A proline in a loop, close to a group of arginines, marks this site on the target, a GOLD domain-containing protein from Pontibacter. All structures and outcomes here are computed, not measured.

Target sequence: MIRIFCLLALIALSTSSCSKEDSEPPAQERPAPTVRVEAPATAQLGETVSIEVYFQVNGGCGQFGSFDVSTTGKETTMRVVAKYKGTICTDDLPIRKATYTFRPTEAGTYTFRFRSTPQVGFIVTTIQVEAS

Starting binder: QNYYMYFNEESFRRFERVLEGGTLEQIRDAAEIIREDVKYVEDPDLKRRARELYRRLERKLAAAA

Predicted structure:
Amino acid sequence: MIRIFCLLALIALSTSSCSKEDSEPPAQERPAPTVRVEAPATAQLGETVSIEVYFQVNGGCGQFGSFDVSTTGKETTMRVVAKYKGTICTDDLPIRKATYTFRPTEAGTYTFRFRSTPQVGFIVTTIQVEAS
Amino acid sequence: QNYYMYFNEESFRRFERVLEGGTLEQIRDAAEIIREDVKYVEDPDLKRRARELYRRLERKLAAAA
Repeated sequence: MIRIFCLLALIALSTSSCSKEDSEPPAQERPAPTVRVEAPATAQLGETVSIEVYFQVNGGCGQFGSFDVSTTGKETTMRVVAKYKGTICTDDLPIRKATYTFRPTEAGTYTFRFRSTPQVGFIVTTIQVEAS
Repeated sequence: QNYYMYFNEESFRRFERVLEGGTLEQIRDAAEIIREDVKYVEDPDLKRRARELYRRLERKLAAAA
């Protein structure tokens, strides 16, 4: 007499709903609105191009953290993410500066859109990259 | 302290003027920025109000389409 054992292994389908797309930002990080940029109007192909990005922080403990950058073709959308460090901070609205650099590999019109406040929208600048 | 420059009481009041008199481009830009930045808002009341603002902007864009 052969007993047929149907071992239904209960595979716990742990749908790993790790929120891989929804990570909370680190504590003390905040977007900082860009208030002004300084960029060359033209550049040469293969040249390292520098853009000076002025951003505002909320209080003296706010400093440059990083650029949050998204590029598609020759269009770049970006923002400054400020880091806040310290326990005793001035209660003002300082303007800080950070340098963004890139090296174009194609000639043409490069467009940069810097996130500012929702009221201002984007600060847009263009750089004409010329073949030498 | 509130480290976020434009999710505060003063900025919400100023933003009502964008909703009332802004161009479609201004409204679209504001909606994009709020959508991307609301995750940095830790205060639950400010986050809720920012999300309500986003929905109002999207309704204006939809009505103009």

The proline is the target's Pro118. The 65-residue minibinder meets it with two helices and an N-terminal loop, while acidic side chains pair with the target's Arg30, Arg79 and Arg113. Each round mutates the best design so far and is judged against it.

Round 1 changes methionine 5 to tyrosine, aspartate 29 to glutamine and aspartate 37 to asparagine, and predicted affinity falls sharply. No reliable binding mode emerges. Neutralizing the binder's Asp37, which paired with the target's Arg79, is one plausible cause among the three.

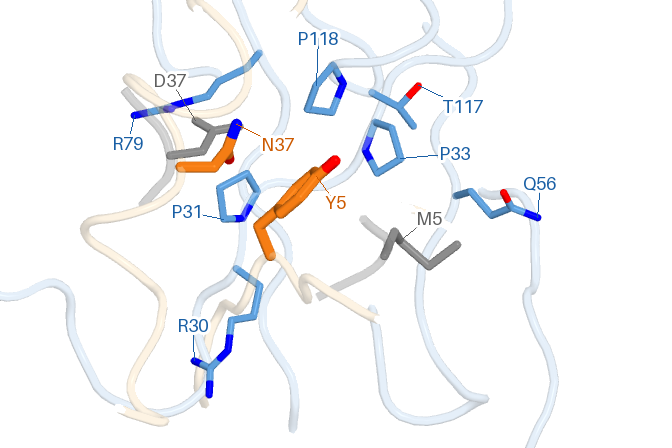
Methionine 5 to tyrosine and aspartate 37 to asparagine on the earlier pose, with old side chains gray, new ones orange and target residues, including Pro33 and Arg79, blue. Only one of the repeated predictions is pictured each time, with dashes for its possible hydrogen bonds; the discussion ignores those that don't recur across predictions.

Round 2, glutamate 32 to aspartate with glutamate 42 to aspartate, improves predicted affinity, and both are kept. The shorter acids give up salt bridges to the target's Arg113 and Arg30. The binder shifts, making new contacts with the target's Gln56, Pro118 and Gln119, which may outweigh the losses.

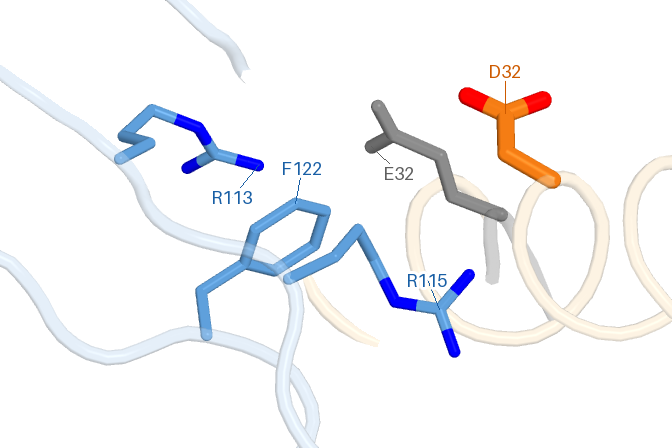
Glutamate 32 to aspartate, beside the target's Arg113, Arg115 and Phe122.

When phenylalanine 7 to leucine is modeled in round 3, the complex is stabilized, and leucine carries forward. Either side chain rests against the target's Pro118, so the benefit may be indirect: the binder's Tyr4 and Tyr6 now reach the target's Leu93 and Pro31.

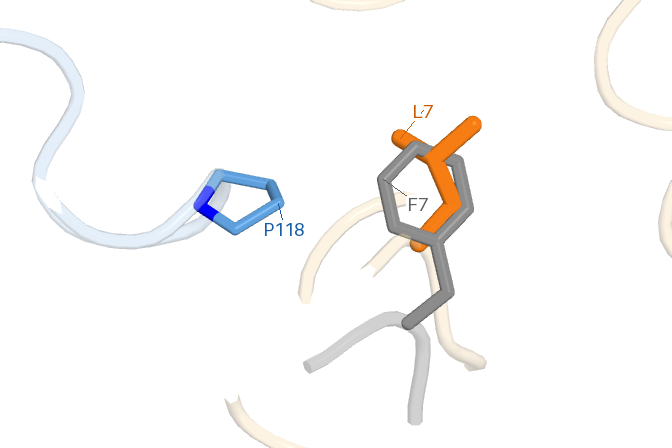
Phenylalanine 7 to leucine, with the target's Pro118.

With glutamate 36 to threonine, aspartate 37 to leucine and lysine 39 to tyrosine in round 4, predicted affinity drops steeply. The binder cannot be placed with confidence. Both acids had paired with the target's Arg79 and Arg115, which probably need a negative partner.

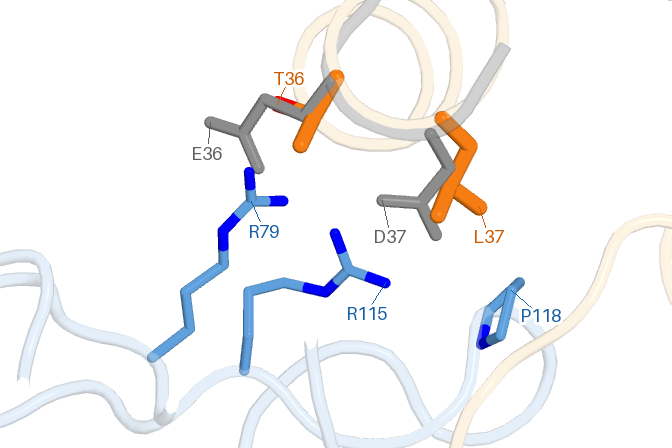
Aspartate 37 to leucine and glutamate 36 to threonine on the earlier pose, near the target's Arg79 and Arg115.

Round 5, aspartate 32 to glutamate, leaves predicted affinity about level and is not adopted. The longer side chain regains the target's Arg113 and Phe122, so an added salt bridge need not bring an advantage.

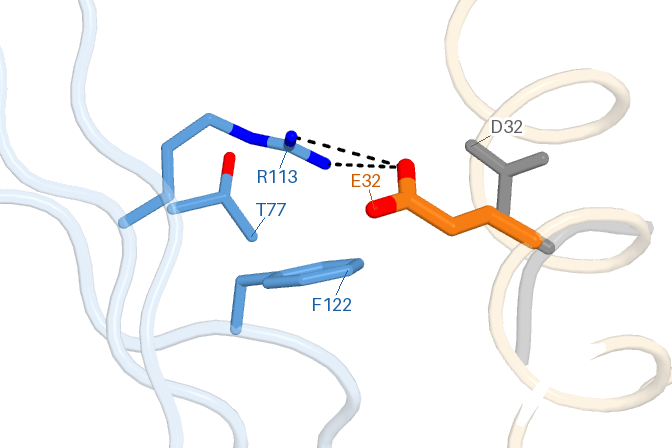
Aspartate 32 to glutamate, near the target's Arg113 and Phe122.

When round 6 models arginine 14 to phenylalanine, aspartate 32 to glutamate and glutamate 36 to aspartate, the complex is stabilized, and all three are kept. Position 14 trades hydrogen bonds to the backbone of the target's Pro118 and Gln119 for aromatic packing on both. The binder's Glu32 reaches the target's Arg113 again, while position 36 loses its salt bridges. In the shifted pose, the binder's first three residues form hydrogen bonds with the target's Gln28 and Arg30. No single mutation can take the credit, though Glu32 alone made little difference.

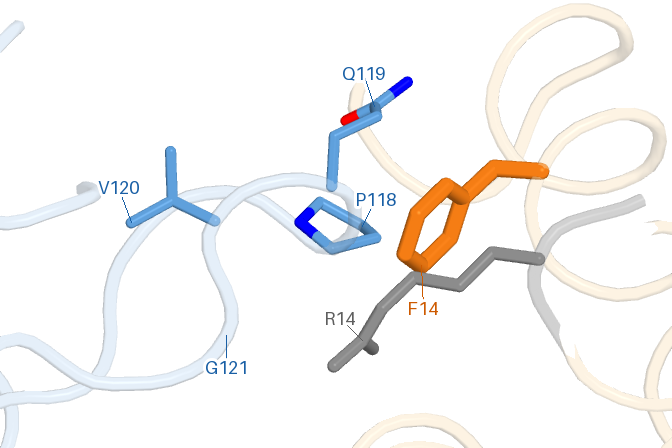
Arginine 14 to phenylalanine, beside the target's Pro118 and Gln119.

With glutamine 1 to leucine and methionine 5 to glutamine in round 7, predicted affinity falls a long way. Methionine lay against the target's Asn58 and Leu93, whereas the more polar glutamine finds no lasting partner. The binder moves and loses hydrogen bonds to the target's Gln28 and Arg30, and either mutation could be responsible.

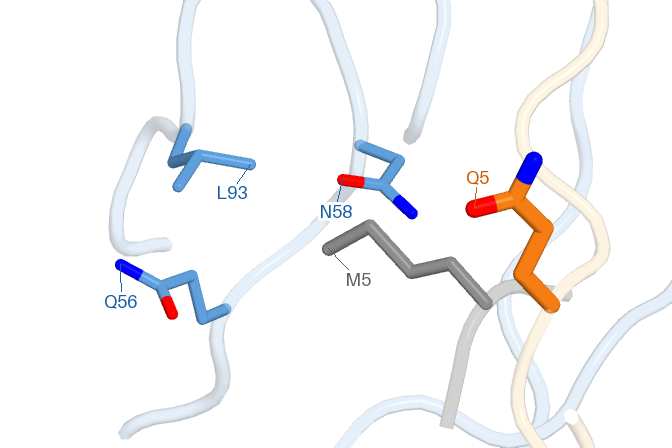
Methionine 5 to glutamine, near the target's Asn58 and Leu93.

Round 8, tyrosine 3 to glutamine, greatly diminishes predicted affinity. Tyrosine packed against the target's Gln28, Asn58 and Tyr84, with backbone hydrogen bonds to the first two. Glutamine only grazes Asn58, and binder residues 1 and 2 lose their hydrogen bonds too, suggesting that the ring steadies the whole segment.

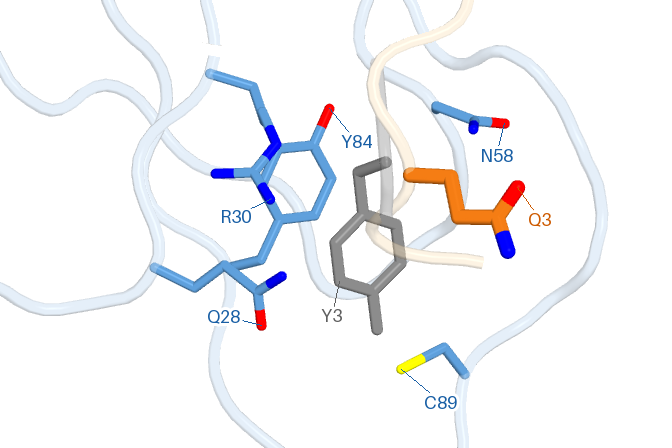
Tyrosine 3 to glutamine, among the target's Gln28, Asn58 and Tyr84.

When asparagine 2 to aspartate and phenylalanine 15 to tryptophan are modeled in round 9, the complex is strongly destabilized. Despite its charge, aspartate does not keep asparagine's bond to the target's Arg30. Tryptophan still touches the target's Pro118, but the binder's Ile33 no longer does, perhaps through crowding.

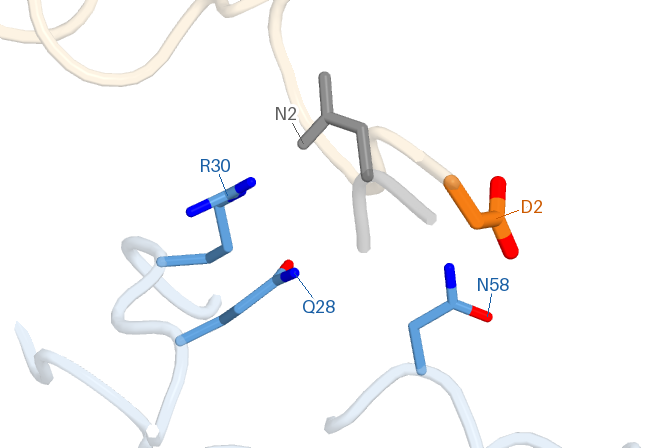
Asparagine 2 to aspartate, near the target's Gln28, Arg30 and Asn58.

With isoleucine 33 to tryptophan and aspartate 37 to arginine in round 10, predicted affinity plunges. There is no dependable pose to inspect. Likely causes are excess bulk between the target's Pro118 and Phe122, and a positive charge facing its Arg79 and Arg115.

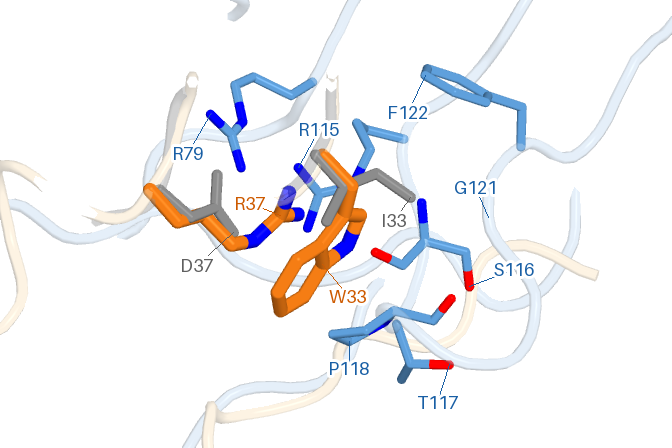
Isoleucine 33 to tryptophan and aspartate 37 to arginine on the earlier pose, with the target's Arg79, Arg115 and Phe122.

Round 11, isoleucine 33 to glutamate, leaves predicted affinity much diminished. Isoleucine touched the target's Arg115, Pro118 and Phe122, and glutamate keeps only the proline as the binder shifts. This spot appears to prefer a nonpolar side chain, even beside an arginine.

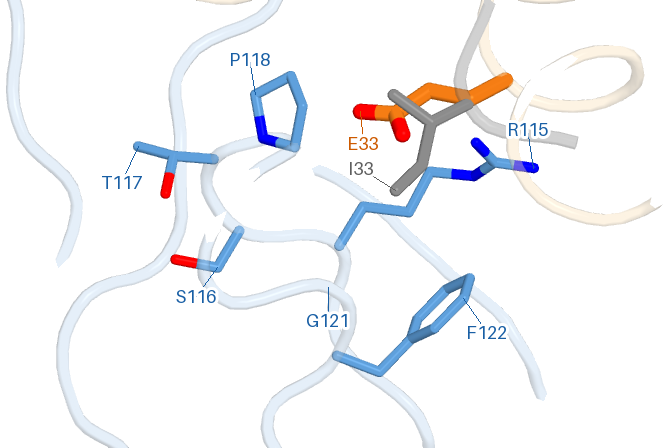
Isoleucine 33 to glutamate, among the target's Arg115, Pro118 and Phe122.

When phenylalanine 14 to tryptophan is modeled in round 12, stability is essentially unaffected, and phenylalanine stays. Tryptophan keeps contact with the target's Gln119 and swaps packing on its Pro118 for a hydrogen bond to that residue's backbone, apparently an even trade.

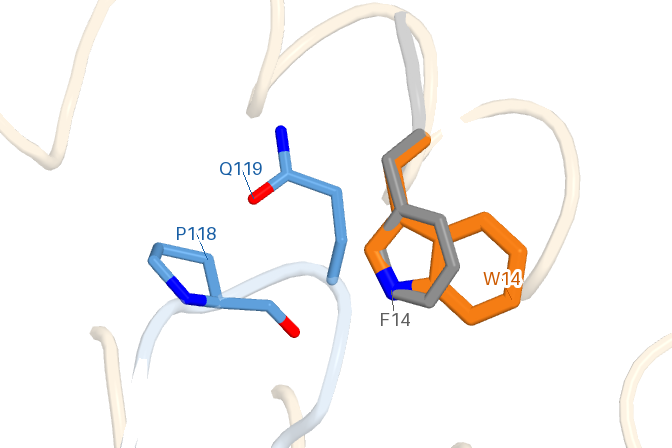
Phenylalanine 14 to tryptophan, beside the target's Pro118 and Gln119.

With methionine 5 to tyrosine, aspartate 42 to glutamate and leucine 57 to alanine in round 13, predicted affinity falls. Position 5 leaves the target's Asn58 and Leu93 for its Pro33, and binder residues 1 to 3 lose hydrogen bonds. A salt bridge from position 42 to the target's Arg30 seems not to compensate. Position 57 makes no stable contact with the target, so any effect there is presumably indirect.

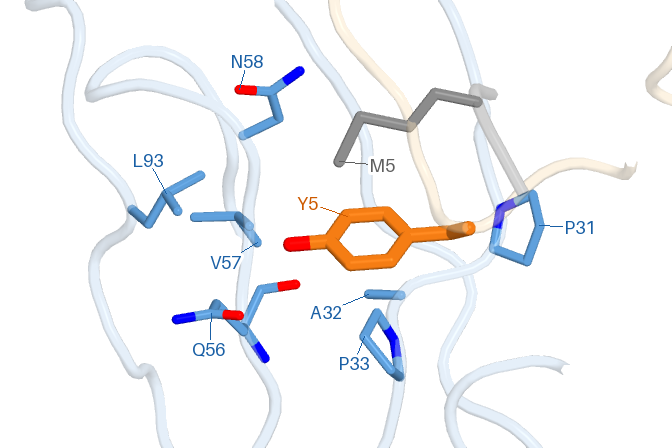
Methionine 5 to tyrosine, with the old binder laid onto the new pose, near the target's Pro33, Asn58 and Leu93.

Round 14, phenylalanine 15 to proline, severely reduces predicted affinity. The position loses touch with the target's Pro118 and the pose changes. Proline lacks a backbone amide hydrogen, so it may also disrupt the binder's first helix.

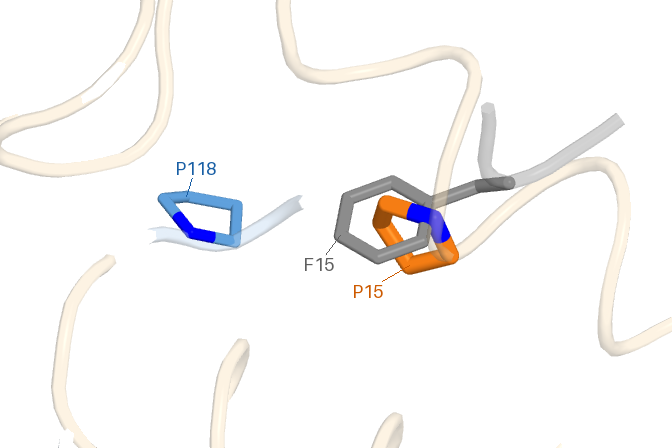
Phenylalanine 15 to proline, with the target's Pro118.

When aspartate 37 to leucine is modeled alone in round 15, the complex is heavily destabilized. No trustworthy pose remains. Leucine cannot form aspartate's salt bridges with the target's Arg79 and Arg115, and losing this charge could also account for rounds 1, 4 and 10.

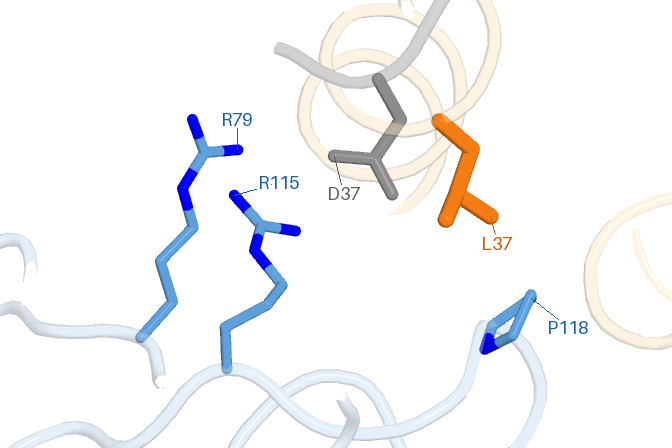
Aspartate 37 to leucine on the earlier pose, near the target's Arg79 and Arg115.

With aspartate 36 to tyrosine in round 16, predicted affinity declines. Aspartate only brushed the target's Arg79, while tyrosine lies against it and hydrogen-bonds to the target's Asp68. However, the binder shifts and loses its bonds to the target's Gln28 and Arg30, which may cost more than the ring adds.

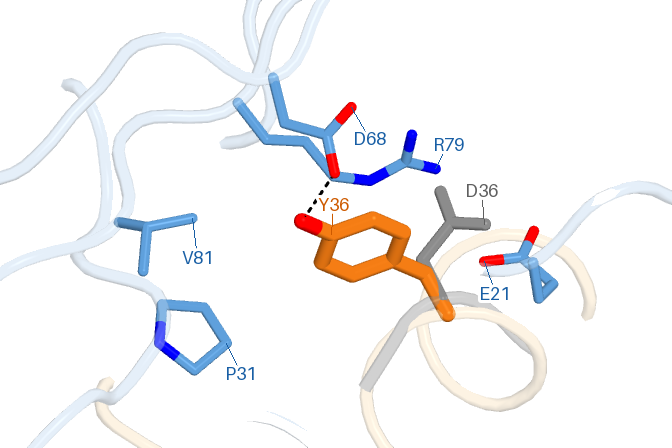
Aspartate 36 to tyrosine, with the old binder laid onto the new pose, beside the target's Asp68 and Arg79.

Round 17 combines tyrosine 3 to methionine, methionine 5 to isoleucine and glutamate 10 to glutamine, and predicted affinity is far lower. Positions 3 and 10 hold no lasting contacts, while isoleucine settles on the target's Pro33 and Asn58. Given round 8, losing the tyrosine may be enough to explain this.

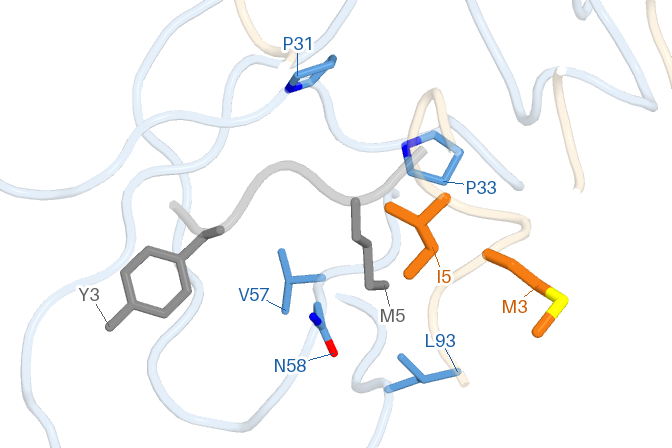
Methionine 5 to isoleucine and tyrosine 3 to methionine, with the old binder laid onto the new pose, near the target's Pro33 and Asn58.

When tyrosine 3 to leucine is modeled in round 18, the complex is greatly destabilized. Leucine touches the target's Arg30 and Tyr84, but the position loses its backbone hydrogen bonds to the target's Gln28 and Asn58. Hydrophobicity alone seems unable to replace the ring.

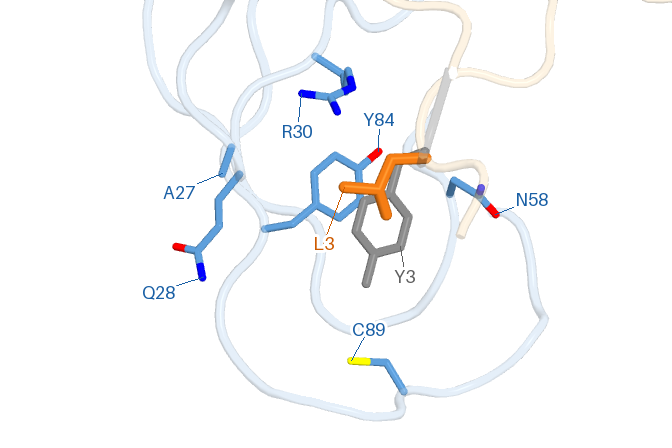
Tyrosine 3 to leucine, among the target's Gln28, Arg30, Asn58 and Tyr84.

The best design overall comes from round 6 and is predicted to bind far better than the start. It carries phenylalanine 7 to leucine, arginine 14 to phenylalanine, glutamate 36 to aspartate and glutamate 42 to aspartate, with position 32 back at glutamate.

Final binder: QNYYMYLNEESFRFFERVLEGGTLEQIRDAAEIIRDDVKYVDDPDLKRRARELYRRLERKLAAAA

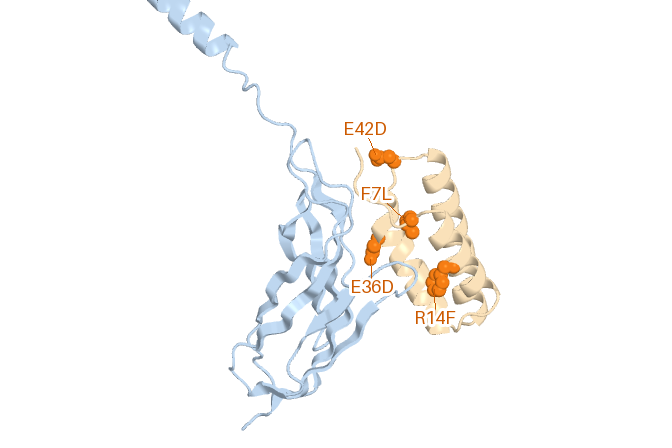
The final complex, with the target pale blue, the binder pale orange and side chains that differ from the start as orange spheres.

The predictions favor a binder that holds this target in three places. The first is charged: the binder's Asp37 faces the target's Arg79 and Arg115, and every variant without that acid fares far worse. The second is nonpolar and surrounds the target's Pro118, using the binder's Ile33, its Phe15 and either phenylalanine or tryptophan at position 14. The third is the binder's N-terminal loop, where Tyr3 sits among the target's Gln28, Asn58 and Tyr84. The binder's Gln1, Asn2 and Met5 also look worth keeping, though they are changed only in combinations.

The models disfavor a charge at binder position 33, proline at 15, tyrosine at 36 and the nonaromatic replacements tried at 3. Position 32 accepts either acid, and an extra salt bridge or ring contact appears to be worth little if the N-terminal loop loses its hydrogen bonds in exchange.